# Tuning an antibody Fv against an ArsR family transcriptional regulator

The surface this antibody covers on its target, an ArsR family transcriptional regulator, runs from a group of helices across a loop and neighboring strands to the C-terminal tail. It mixes nonpolar side chains with both acidic and basic ones.

Target sequence: MKIIKSVDIFKALADENRLRIISLLLTKELCVCEIEASLEMSQSNVSRHLTKLKTSGIVDSRKDSQWVYYKISENFRDNNMELINYLIATFRNESLLIDDIARLQKLDSREFICK

Starting Fv: VH: QVQLVQSGAEVKKPGASVKVSCKASGYNFNYLNTSWVRQAPGQGLEWMGVIYYVGVANYAQKLQGRVTMTTDTSTSTAYMELRSLRSDDTAVYYCARSDTRSLDVWGQGTTVTVSS VL: DIQMTQSPSSLSASVGDRVTITCRASEDVGHYLSWYQQKPGKAPKLLIYARYKQQTGVPSRFSGSGSGTDFTLTISSLQPEDFATYYCQQDRYPYTFGQGTKLEIK

The two are predicted to dock like this:
Amino acid sequence: MKIIKSVDIFKALADENRLRIISLLLTKELCVCEIEASLEMSQSNVSRHLTKLKTSGIVDSRKDSQWVYYKISENFRDNNMELINYLIATFRNESLLIDDIARLQKLDSREFICK
Amino acid sequence: QVQLVQSGAEVKKPGASVKVSCKASGYNFNYLNTSWVRQAPGQGLEWMGVIYYVGVANYAQKLQGRVTMTTDTSTSTAYMELRSLRSDDTAVYYCARSDTRSLDVWGQGTTVTVSS
Amino acid sequence: DIQMTQSPSSLSASVGDRVTITCRASEDVGHYLSWYQQKPGKAPKLLIYARYKQQTGVPSRFSGSGSGTDFTLTISSLQPEDFATYYCQQDRYPYTFGQGTKLEIK
Repeated sequence: MKIIKSVDIFKALADENRLRIISLLLTKELCVCEIEASLEMSQSNVSRHLTKLKTSGIVDSRKDSQWVYYKISENFRDNNMELINYLIATFRNESLLIDDIARLQKLDSREFICK
Repeated sequence: QVQLVQSGAEVKKPGASVKVSCKASGYNFNYLNTSWVRQAPGQGLEWMGVIYYVGVANYAQKLQGRVTMTTDTSTSTAYMELRSLRSDDTAVYYCARSDTRSLDVWGQGTTVTVSS
Repeated sequence: DIQMTQSPSSLSASVGDRVTITCRASEDVGHYLSWYQQKPGKAPKLLIYARYKQQTGVPSRFSGSGSGTDFTLTISSLQPEDFATYYCQQDRYPYTFGQGTKLEIK
């Protein structure tokens, strides 16, 4: 049972775009449109990846009015601390992921509003 | 126990620099972001910037060019350096952990006095 | 920068009173607003995050509401330990605090 759960986690992590999403969500909780803008990806593509991450238990979602927000699952974080440490150490050296974070930081509230 | 312990009070002259440390314990420092907030005597809170776990920092516009935020993951310590100090930089400087978009754990504060 | 304006800047109230503090953003800050309590000589303490969620250990008399540009912190029945300064904070780019609301004993 535990080995099957670990396989699901590793399968979910084995995708460049899902790692990009995880990198953003390790900074803060985000709505889908913030993830789209930061990664320069379509809504349908982002939503499909978020569904896979949620199904694997890596992220949780909540609905607030008409918007859906995603964050790293607290259960995943607390039970996989060493894996998260490895990912963070790896992410620090990846220019693609550093650029994604920089785009997230530069979203201007006047030019960017989640719909 | 989750806590942030900051370095001690500093007295500086105008034009000098100060580097305040913030040592984390009781949580995974490598996973969470660290913000710095200052408070001048009798004044409100002023956000100075954040350093994200990937080493990217975002500084308040008014401090751009004078502030550098770094981390040392091997010691679970965040640093804030403020250069070219002026008398209006006199304040208590706080570090704070960001779990989501809020500052849920705060250091005890470091008083920095800038006087001739 | 997004400016956060709190109202009132200060108020006097009695134990048992219902107190309302408002926070207005100069632009839409989305759904993320936090409220902090600070007592003299101490670091701020998080009360409310995500505009309405109570931080662990915060008494139920503290509640938050609002969205967009207008947000409210309510203390339903003021206690002696609630006399402090309260700050709102938005976390859109760049992050900013309101100027604070000092709550004093009448």

All structures and effects here are computed, with each outcome coming from a comparison of predicted interfaces rather than from an experiment. Each variant is built on and compared with the working design, meaning the best one so far.

H: and L: mark the antibody's heavy and light chains, and residues without a prefix belong to the target. Numbering is sequential along each chain and follows no antibody scheme.

## 1. H:D99R

H:D99R is predicted to improve binding. In CDR-H3, H:Asp99 forms a salt bridge with Arg77, whereas the arginine pairs with Glu74. This helical stretch offers both charges, and the longer side chain may reach its partner more comfortably.

Elsewhere, H:Asn33 gains a hydrogen bond to the Leu26 backbone and H:Thr73 meets Arg92, while H:Asn28 lets go of Asn85 and H:Tyr31 of Ile84. This variant becomes the working design.

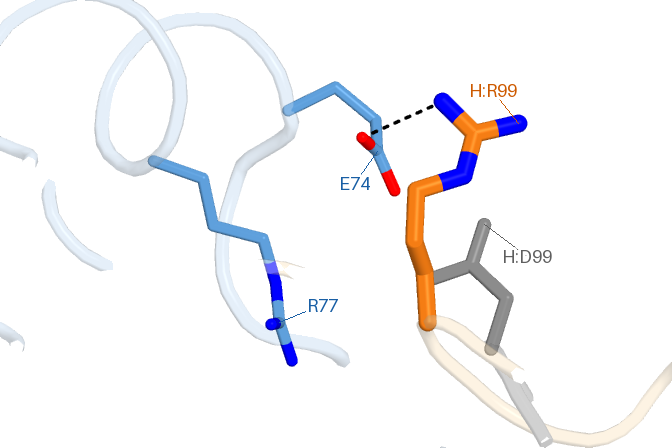
H:D99R beside Glu74 and Arg77, with the old side chain gray, the new one orange and target residues blue. Throughout, dashed lines are the polar contacts of just the one model drawn; a bond that most other predictions lack is treated as absent in the text.

## 2. H:T100S/L:R51V

H:T100S/L:R51V is expected to be a much weaker binder. H:Thr100 only grazes the target around Lys28 and Glu29, but L:Arg51 in CDR-L2 makes a salt bridge with Asp64 that valine cannot. That loss is the likelier cause, though the variant has no reliable binding geometry to check it against. Neither mutation is kept.

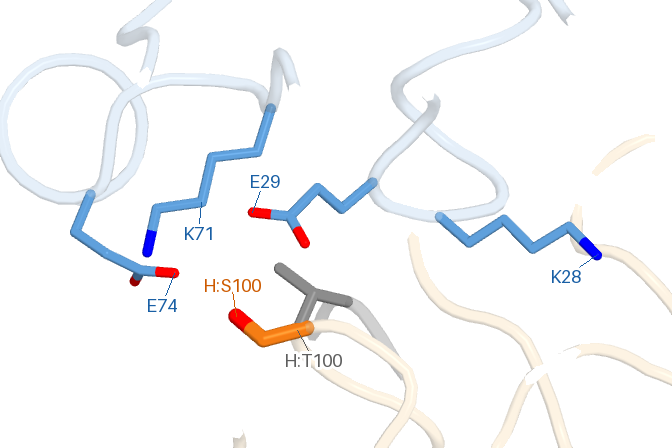
H:T100S overlaid on the earlier pose, near Lys28, Glu29, Lys71 and Glu74.

## 3. L:H31S/L:Y52R

For L:H31S/L:Y52R, the predicted effect is strongly negative. L:His31 in CDR-L1 hydrogen-bonds to Arg62 and rests against Asp64 and Tyr69, while L:Tyr52 has no consistent partner. The variant finds no convincing placement and is dropped. Lost histidine packing or extra positive charge near Arg62 could be responsible.

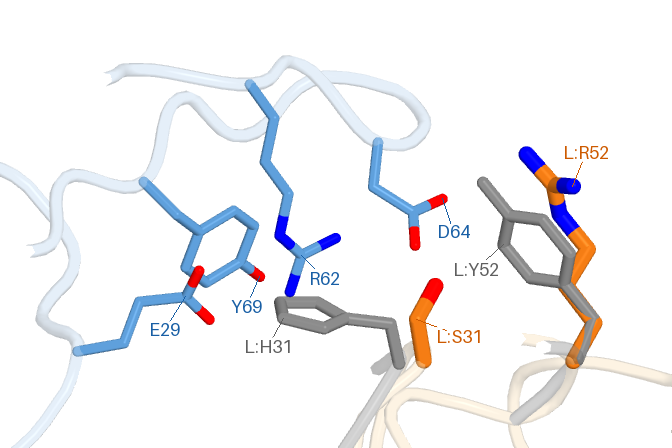
L:H31S/L:Y52R overlaid on the earlier pose, with Glu29, Arg62, Asp64 and Tyr69.

## 4. H:V54M

H:V54M is predicted to impair binding severely. H:Val54 in CDR-H2 sits against Ile101, and with methionine the complex cannot be modelled with confidence. Both residues are nonpolar, so the spot probably depends on valine's compact, branched shape. Valine stays.

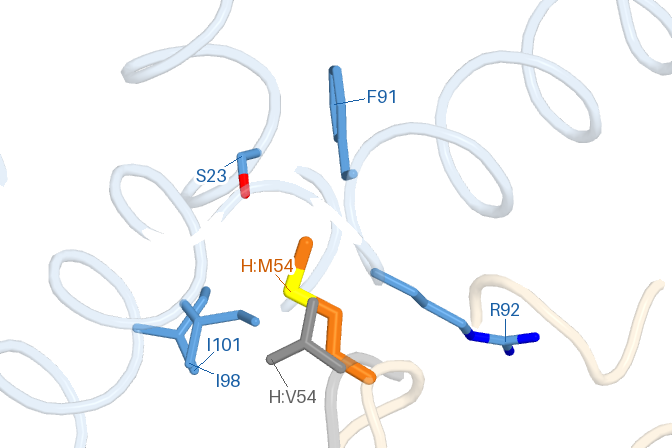
H:V54M among Ser23, Phe91, Arg92, Ile98 and Ile101.

## 5. L:H31S/L:Y93I/L:P94G

L:H31S/L:Y93I/L:P94G is expected to leave binding about the same. L:Ser31 keeps the hydrogen bond to Arg62 and adds bonds to Asp64 and Tyr69. In CDR-L3, however, isoleucine gives up the tyrosine's hold on Glu111, Phe112 and Ile113, and glycine loses the proline's contact with Asp108.

Gains and losses appear to cancel, so the working design stands. Serine is tolerated here, which points to L:Y52R as the problem in variant 3.

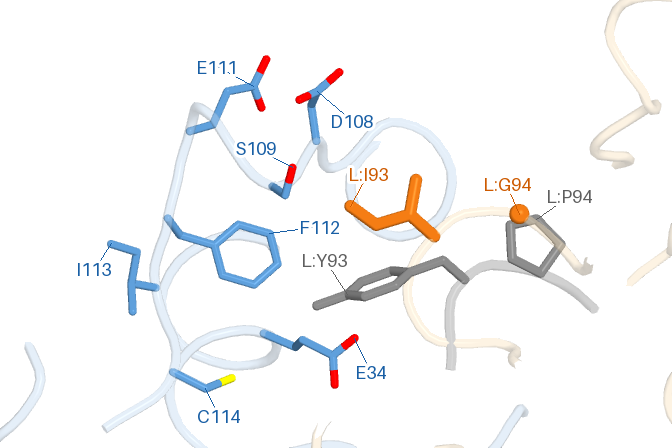
L:Y93I/L:P94G near Asp108, Glu111, Phe112 and Ile113.

## 6. H:N33G/H:R99L/L:P94V

H:N33G/H:R99L/L:P94V is computed to be highly unfavorable. H:Asn33 hydrogen-bonds to the backbone of Leu26 and Thr27, H:Arg99 pairs with Glu74, and L:Pro94 touches Asp108. Glycine and leucine cannot supply those polar side-chain interactions, which may explain why no dependable complex emerges. The blame cannot be divided, and all three are discarded.

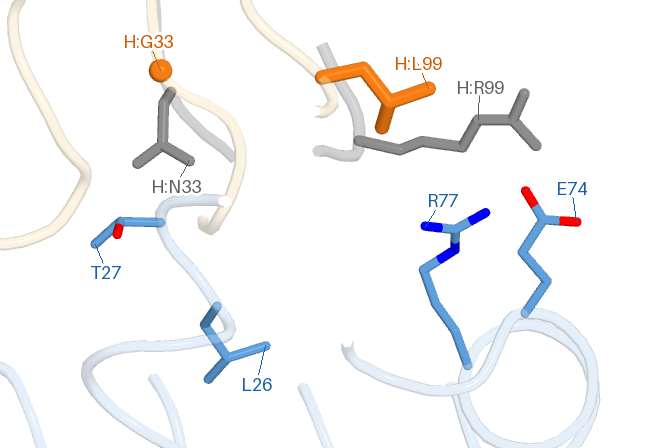
H:N33G/H:R99L with Leu26, Thr27, Glu74 and Arg77.

## 7. H:R101W

H:R101W is expected to hurt considerably. H:Arg101 in CDR-H3 lies along Lys28, hydrogen-bonds to the Glu29 backbone and forms a salt bridge with Glu34. Tryptophan is rigid and uncharged, and it leaves the binding mode uncertain. The arginine is retained, its polar contacts apparently outweighing any repulsion from Lys28.

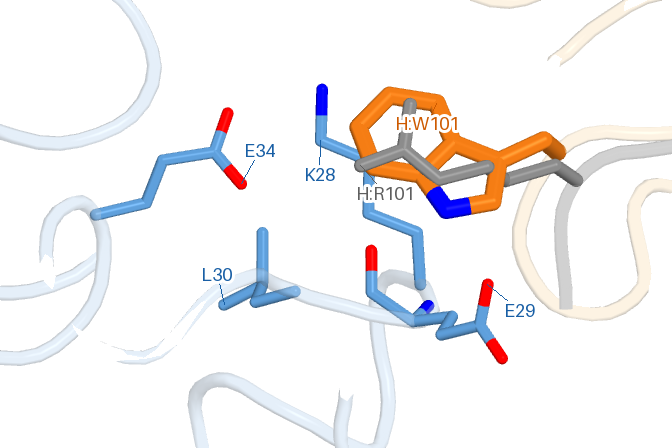
H:R101W overlaid on the earlier pose, beside Lys28, Glu29, Leu30 and Glu34.

## 8. H:N28G/L:G30Y/L:H31S

H:N28G/L:G30Y/L:H31S is expected to be a stronger binder. Where L:Gly30 has no steady partner, tyrosine lies against Cys114 and hydrogen-bonds to its backbone. L:Ser31 keeps the bond to Arg62 without the histidine's packing, and H:Gly28 gives up most of the asparagine's contact with Met81.

The tyrosine's reach to the tail is the most visible gain, although it is not tested alone. All three mutations enter the working design.

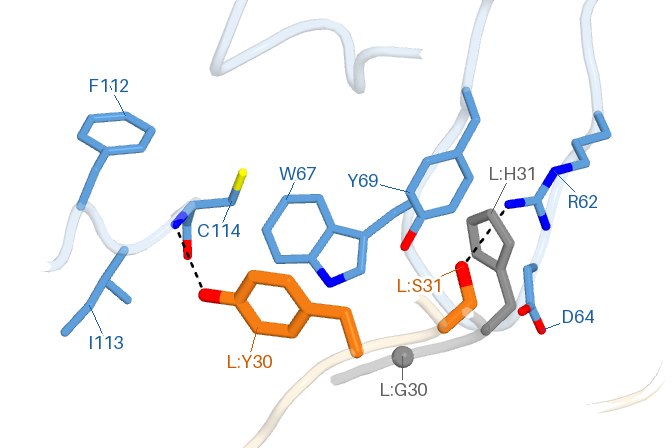
L:G30Y/L:H31S with Arg62, Asp64, Tyr69 and Cys114.

## 9. L:K53R/L:Y93H

The predicted effect of L:K53R/L:Y93H is essentially neutral. L:Arg53 keeps a positive charge close to Arg62, just as lysine does. L:His93 preserves the tyrosine's current packing on Asp108 and Glu111 and adds a hydrogen bond to the Asp108 backbone, while H:Thr100 gains a backbone bond with Glu29. The extra bonds bring no clear benefit, and the pair is not adopted.

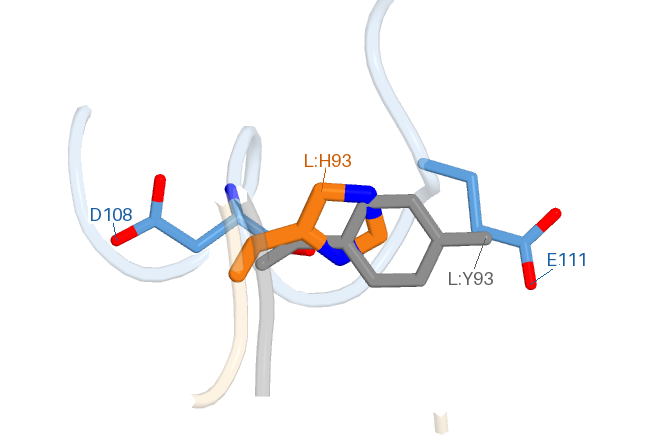
L:Y93H beside Asp108 and Glu111.

## 10. L:S31R

L:S31R is predicted to impair binding sharply. Serine hydrogen-bonds to Arg62, and arginine would put a long, positive side chain beside that same positive residue. Repulsion or crowding is plausible, but the modelled complex is too uncertain to tell. Serine remains.

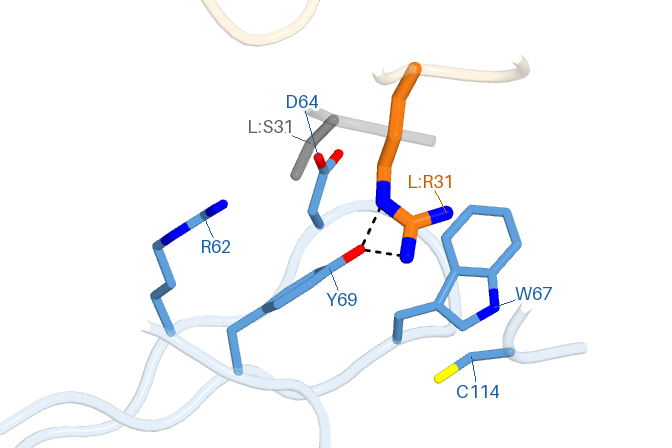
L:S31R near Arg62, Asp64, Trp67 and Tyr69.

## 11. H:V56P/L:S31A

H:V56P/L:S31A is expected to be a far weaker binder. Proline in CDR-H2 trades valine's packing on Ile101 for a backbone hydrogen bond to Gln105, and alanine lacks the hydroxyl that engages Arg62. Other contacts slip too, including L:Tyr30 with Cys114 and L:Pro94 with Asp108. Either mutation could be loosening the fit, and neither goes forward.

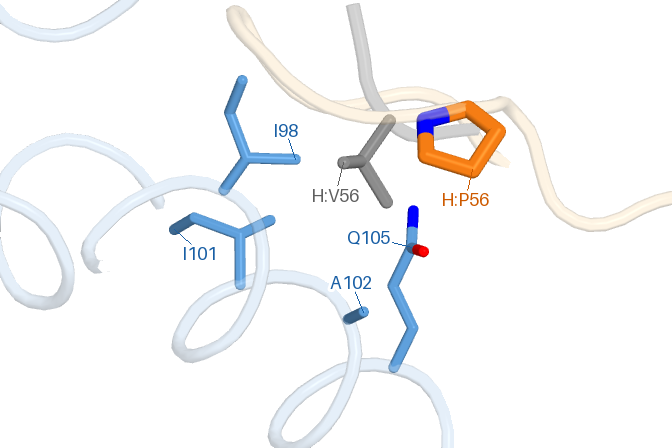
H:V56P with Ile98, Ile101, Ala102 and Gln105.

## 12. H:T100S/L:Y93I

H:T100S/L:Y93I is expected to help. Threonine merely brushes the target, while the smaller serine hydrogen-bonds to the Glu29 backbone. L:Ile93 packs against Asp108 and Glu111 as tyrosine does, and L:Asp1 and L:Arg92 gain hydrogen bonds with Glu111.

The smaller side chains may let both loops settle closer, though their contributions cannot be separated. Both join the working design, and serine's presence here makes L:R51V the likelier culprit in variant 2.

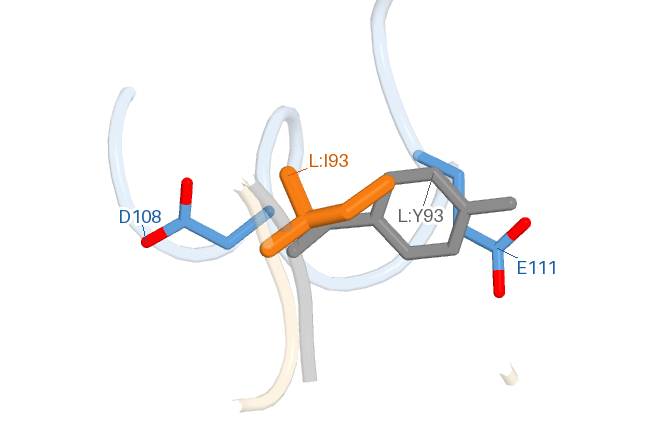
L:Y93I beside Asp108 and Glu111.

## 13. L:S31T/L:Y32G

L:S31T/L:Y32G is computed to be very unfavorable. L:Ser31 now hydrogen-bonds to both Arg62 and Asp64, whereas threonine only leans on Asp64 and Trp67. Glycine removes the ring that L:Tyr32 sets against Tyr69, and H:Arg99 loses a salt bridge it has acquired with Asp78. New packing on the tail does not seem to compensate, so the variant is set aside.

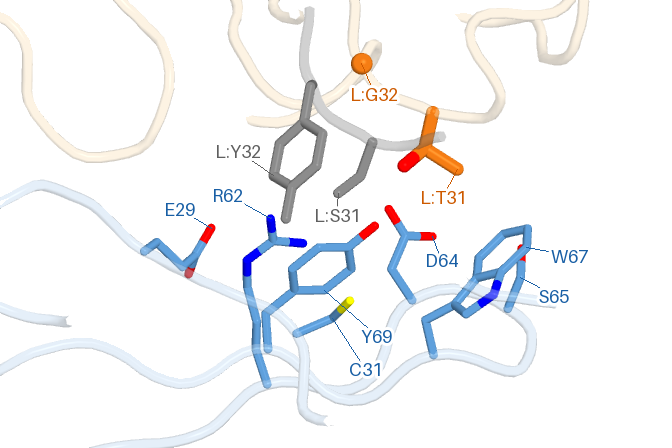
L:S31T/L:Y32G with Arg62, Asp64, Trp67 and Tyr69.

## 14. H:Y27K/H:V56F/H:R101L

With H:Y27K/H:V56F/H:R101L, the predicted effect is heavily negative. Lysine brings a charge to where H:Tyr27 meets Met81, and phenylalanine adds bulk where H:Val56 fits against Ile101 and Gln105. Leucine cannot reproduce the bonds from H:Arg101 to Glu29 and Glu34. No trustworthy complex results, and any of the three could contribute. None is kept.

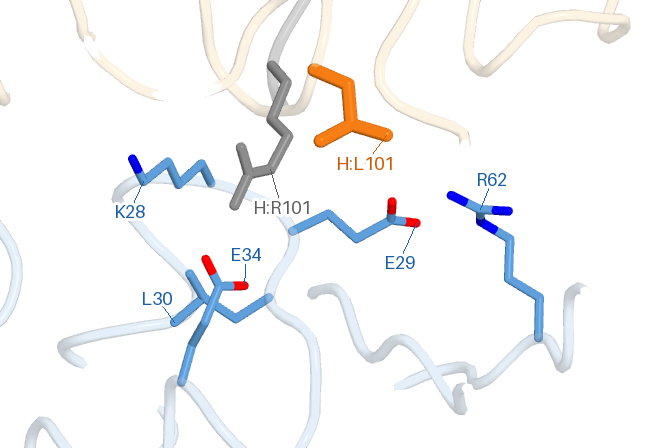
H:R101L overlaid on the earlier pose, near Lys28, Glu29 and Glu34.

## 15. H:Y53T/H:A57Y

H:Y53T/H:A57Y is expected to hurt badly. H:Tyr53 in CDR-H2 nestles among Leu26, Thr27, Ile88, Phe91 and Ile101, hydrogen-bonding to Ser23 and, through its backbone, to Arg92. H:Ala57 only skims Gln105. Threonine is probably too short to fill the tyrosine's pocket, although the added bulk at H:57 may also interfere. The variant has no well-defined placement and is dropped.

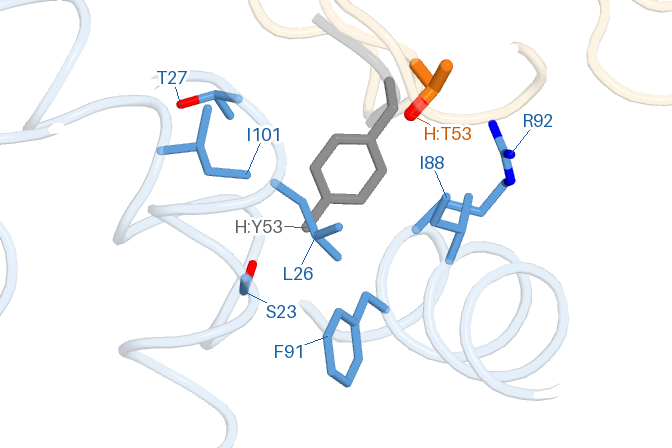
H:Y53T overlaid on the earlier pose, among Ser23, Leu26, Ile88 and Phe91.

## 16. H:V54R/H:R99Y

H:V54R/H:R99Y is predicted to impair binding greatly. Arginine puts a long, charged side chain where valine meets Ile101, and tyrosine cannot replace the salt bridges from H:Arg99 to Glu74 and Asp78. Both look like mismatches, but the predicted arrangement is too unreliable to separate them. The working design is unchanged.

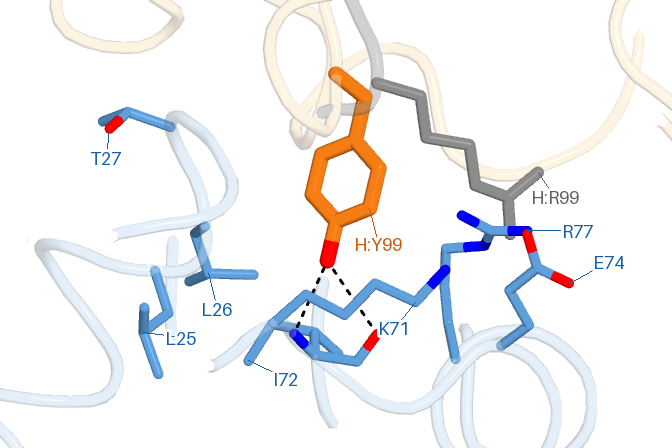
H:R99Y near Leu26, Lys71, Glu74 and Arg77.

## 17. H:V54T/H:R101Q/L:S31N

H:V54T/H:R101Q/L:S31N is expected to be a much weaker binder. Threonine keeps valine's shape but brings a hydroxyl to Ile101. Glutamine cannot form the salt bridge with Glu34, and asparagine changes the reach toward Arg62 and Asp64. Losing H:Arg101 fits variants 7 and 14, but without a credible complex the cause stays open. These mutations are not kept.

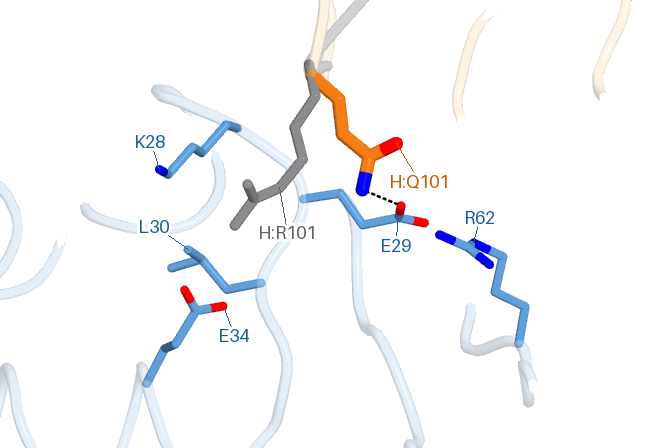
H:R101Q with Lys28, Glu29, Leu30 and Glu34.

## The resulting design

The best design overall is variant 12, which carries H:N28G/H:D99R/H:T100S/L:G30Y/L:H31S/L:Y93I. It is expected to be a much stronger binder than the starting Fv, although its interface is predicted with only moderate confidence.

Final Fv: VH: QVQLVQSGAEVKKPGASVKVSCKASGYGFNYLNTSWVRQAPGQGLEWMGVIYYVGVANYAQKLQGRVTMTTDTSTSTAYMELRSLRSDDTAVYYCARSRSRSLDVWGQGTTVTVSS VL: DIQMTQSPSSLSASVGDRVTITCRASEDVYSYLSWYQQKPGKAPKLLIYARYKQQTGVPSRFSGSGSGTDFTLTISSLQPEDFATYYCQQDRIPYTFGQGTKLEIK

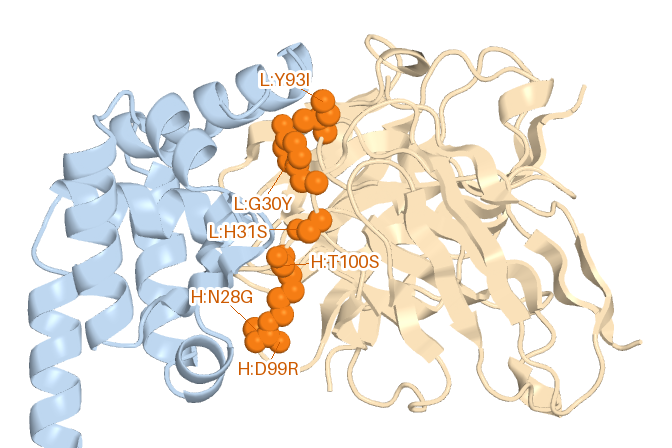
The whole final complex, with the target pale blue, the binder pale orange and side chains that differ from the start as orange spheres.

## What this target wants from a binder

On the helical face, the predictions favor an aromatic residue with a hydroxyl at H:53, filling the pocket by Leu26, Ile88 and Phe91 while reaching Ser23. They also favor compact valines at H:54 and H:56 against Ile101, and asparagine at H:33 for the Leu26 and Thr27 backbone.

The acidic residues appear to want arginines: H:99 for Glu74 and Asp78, H:101 for Glu34, and L:51 for Asp64. Small polar serines suit H:100 by the Glu29 backbone and L:31 by Arg62 and Asp64. Tyrosines at L:32 and L:30 meet Tyr69 and Cys114, while L:93 accepts several kinds of side chain.

The clearest things to avoid are methionine at H:54, tryptophan at H:101 and arginine at L:31, each predicted to be very damaging alone. More tentatively, since the evidence comes from combined mutations, the predictions favor keeping the salt bridges and leaving the tyrosines at H:53 and L:32 intact.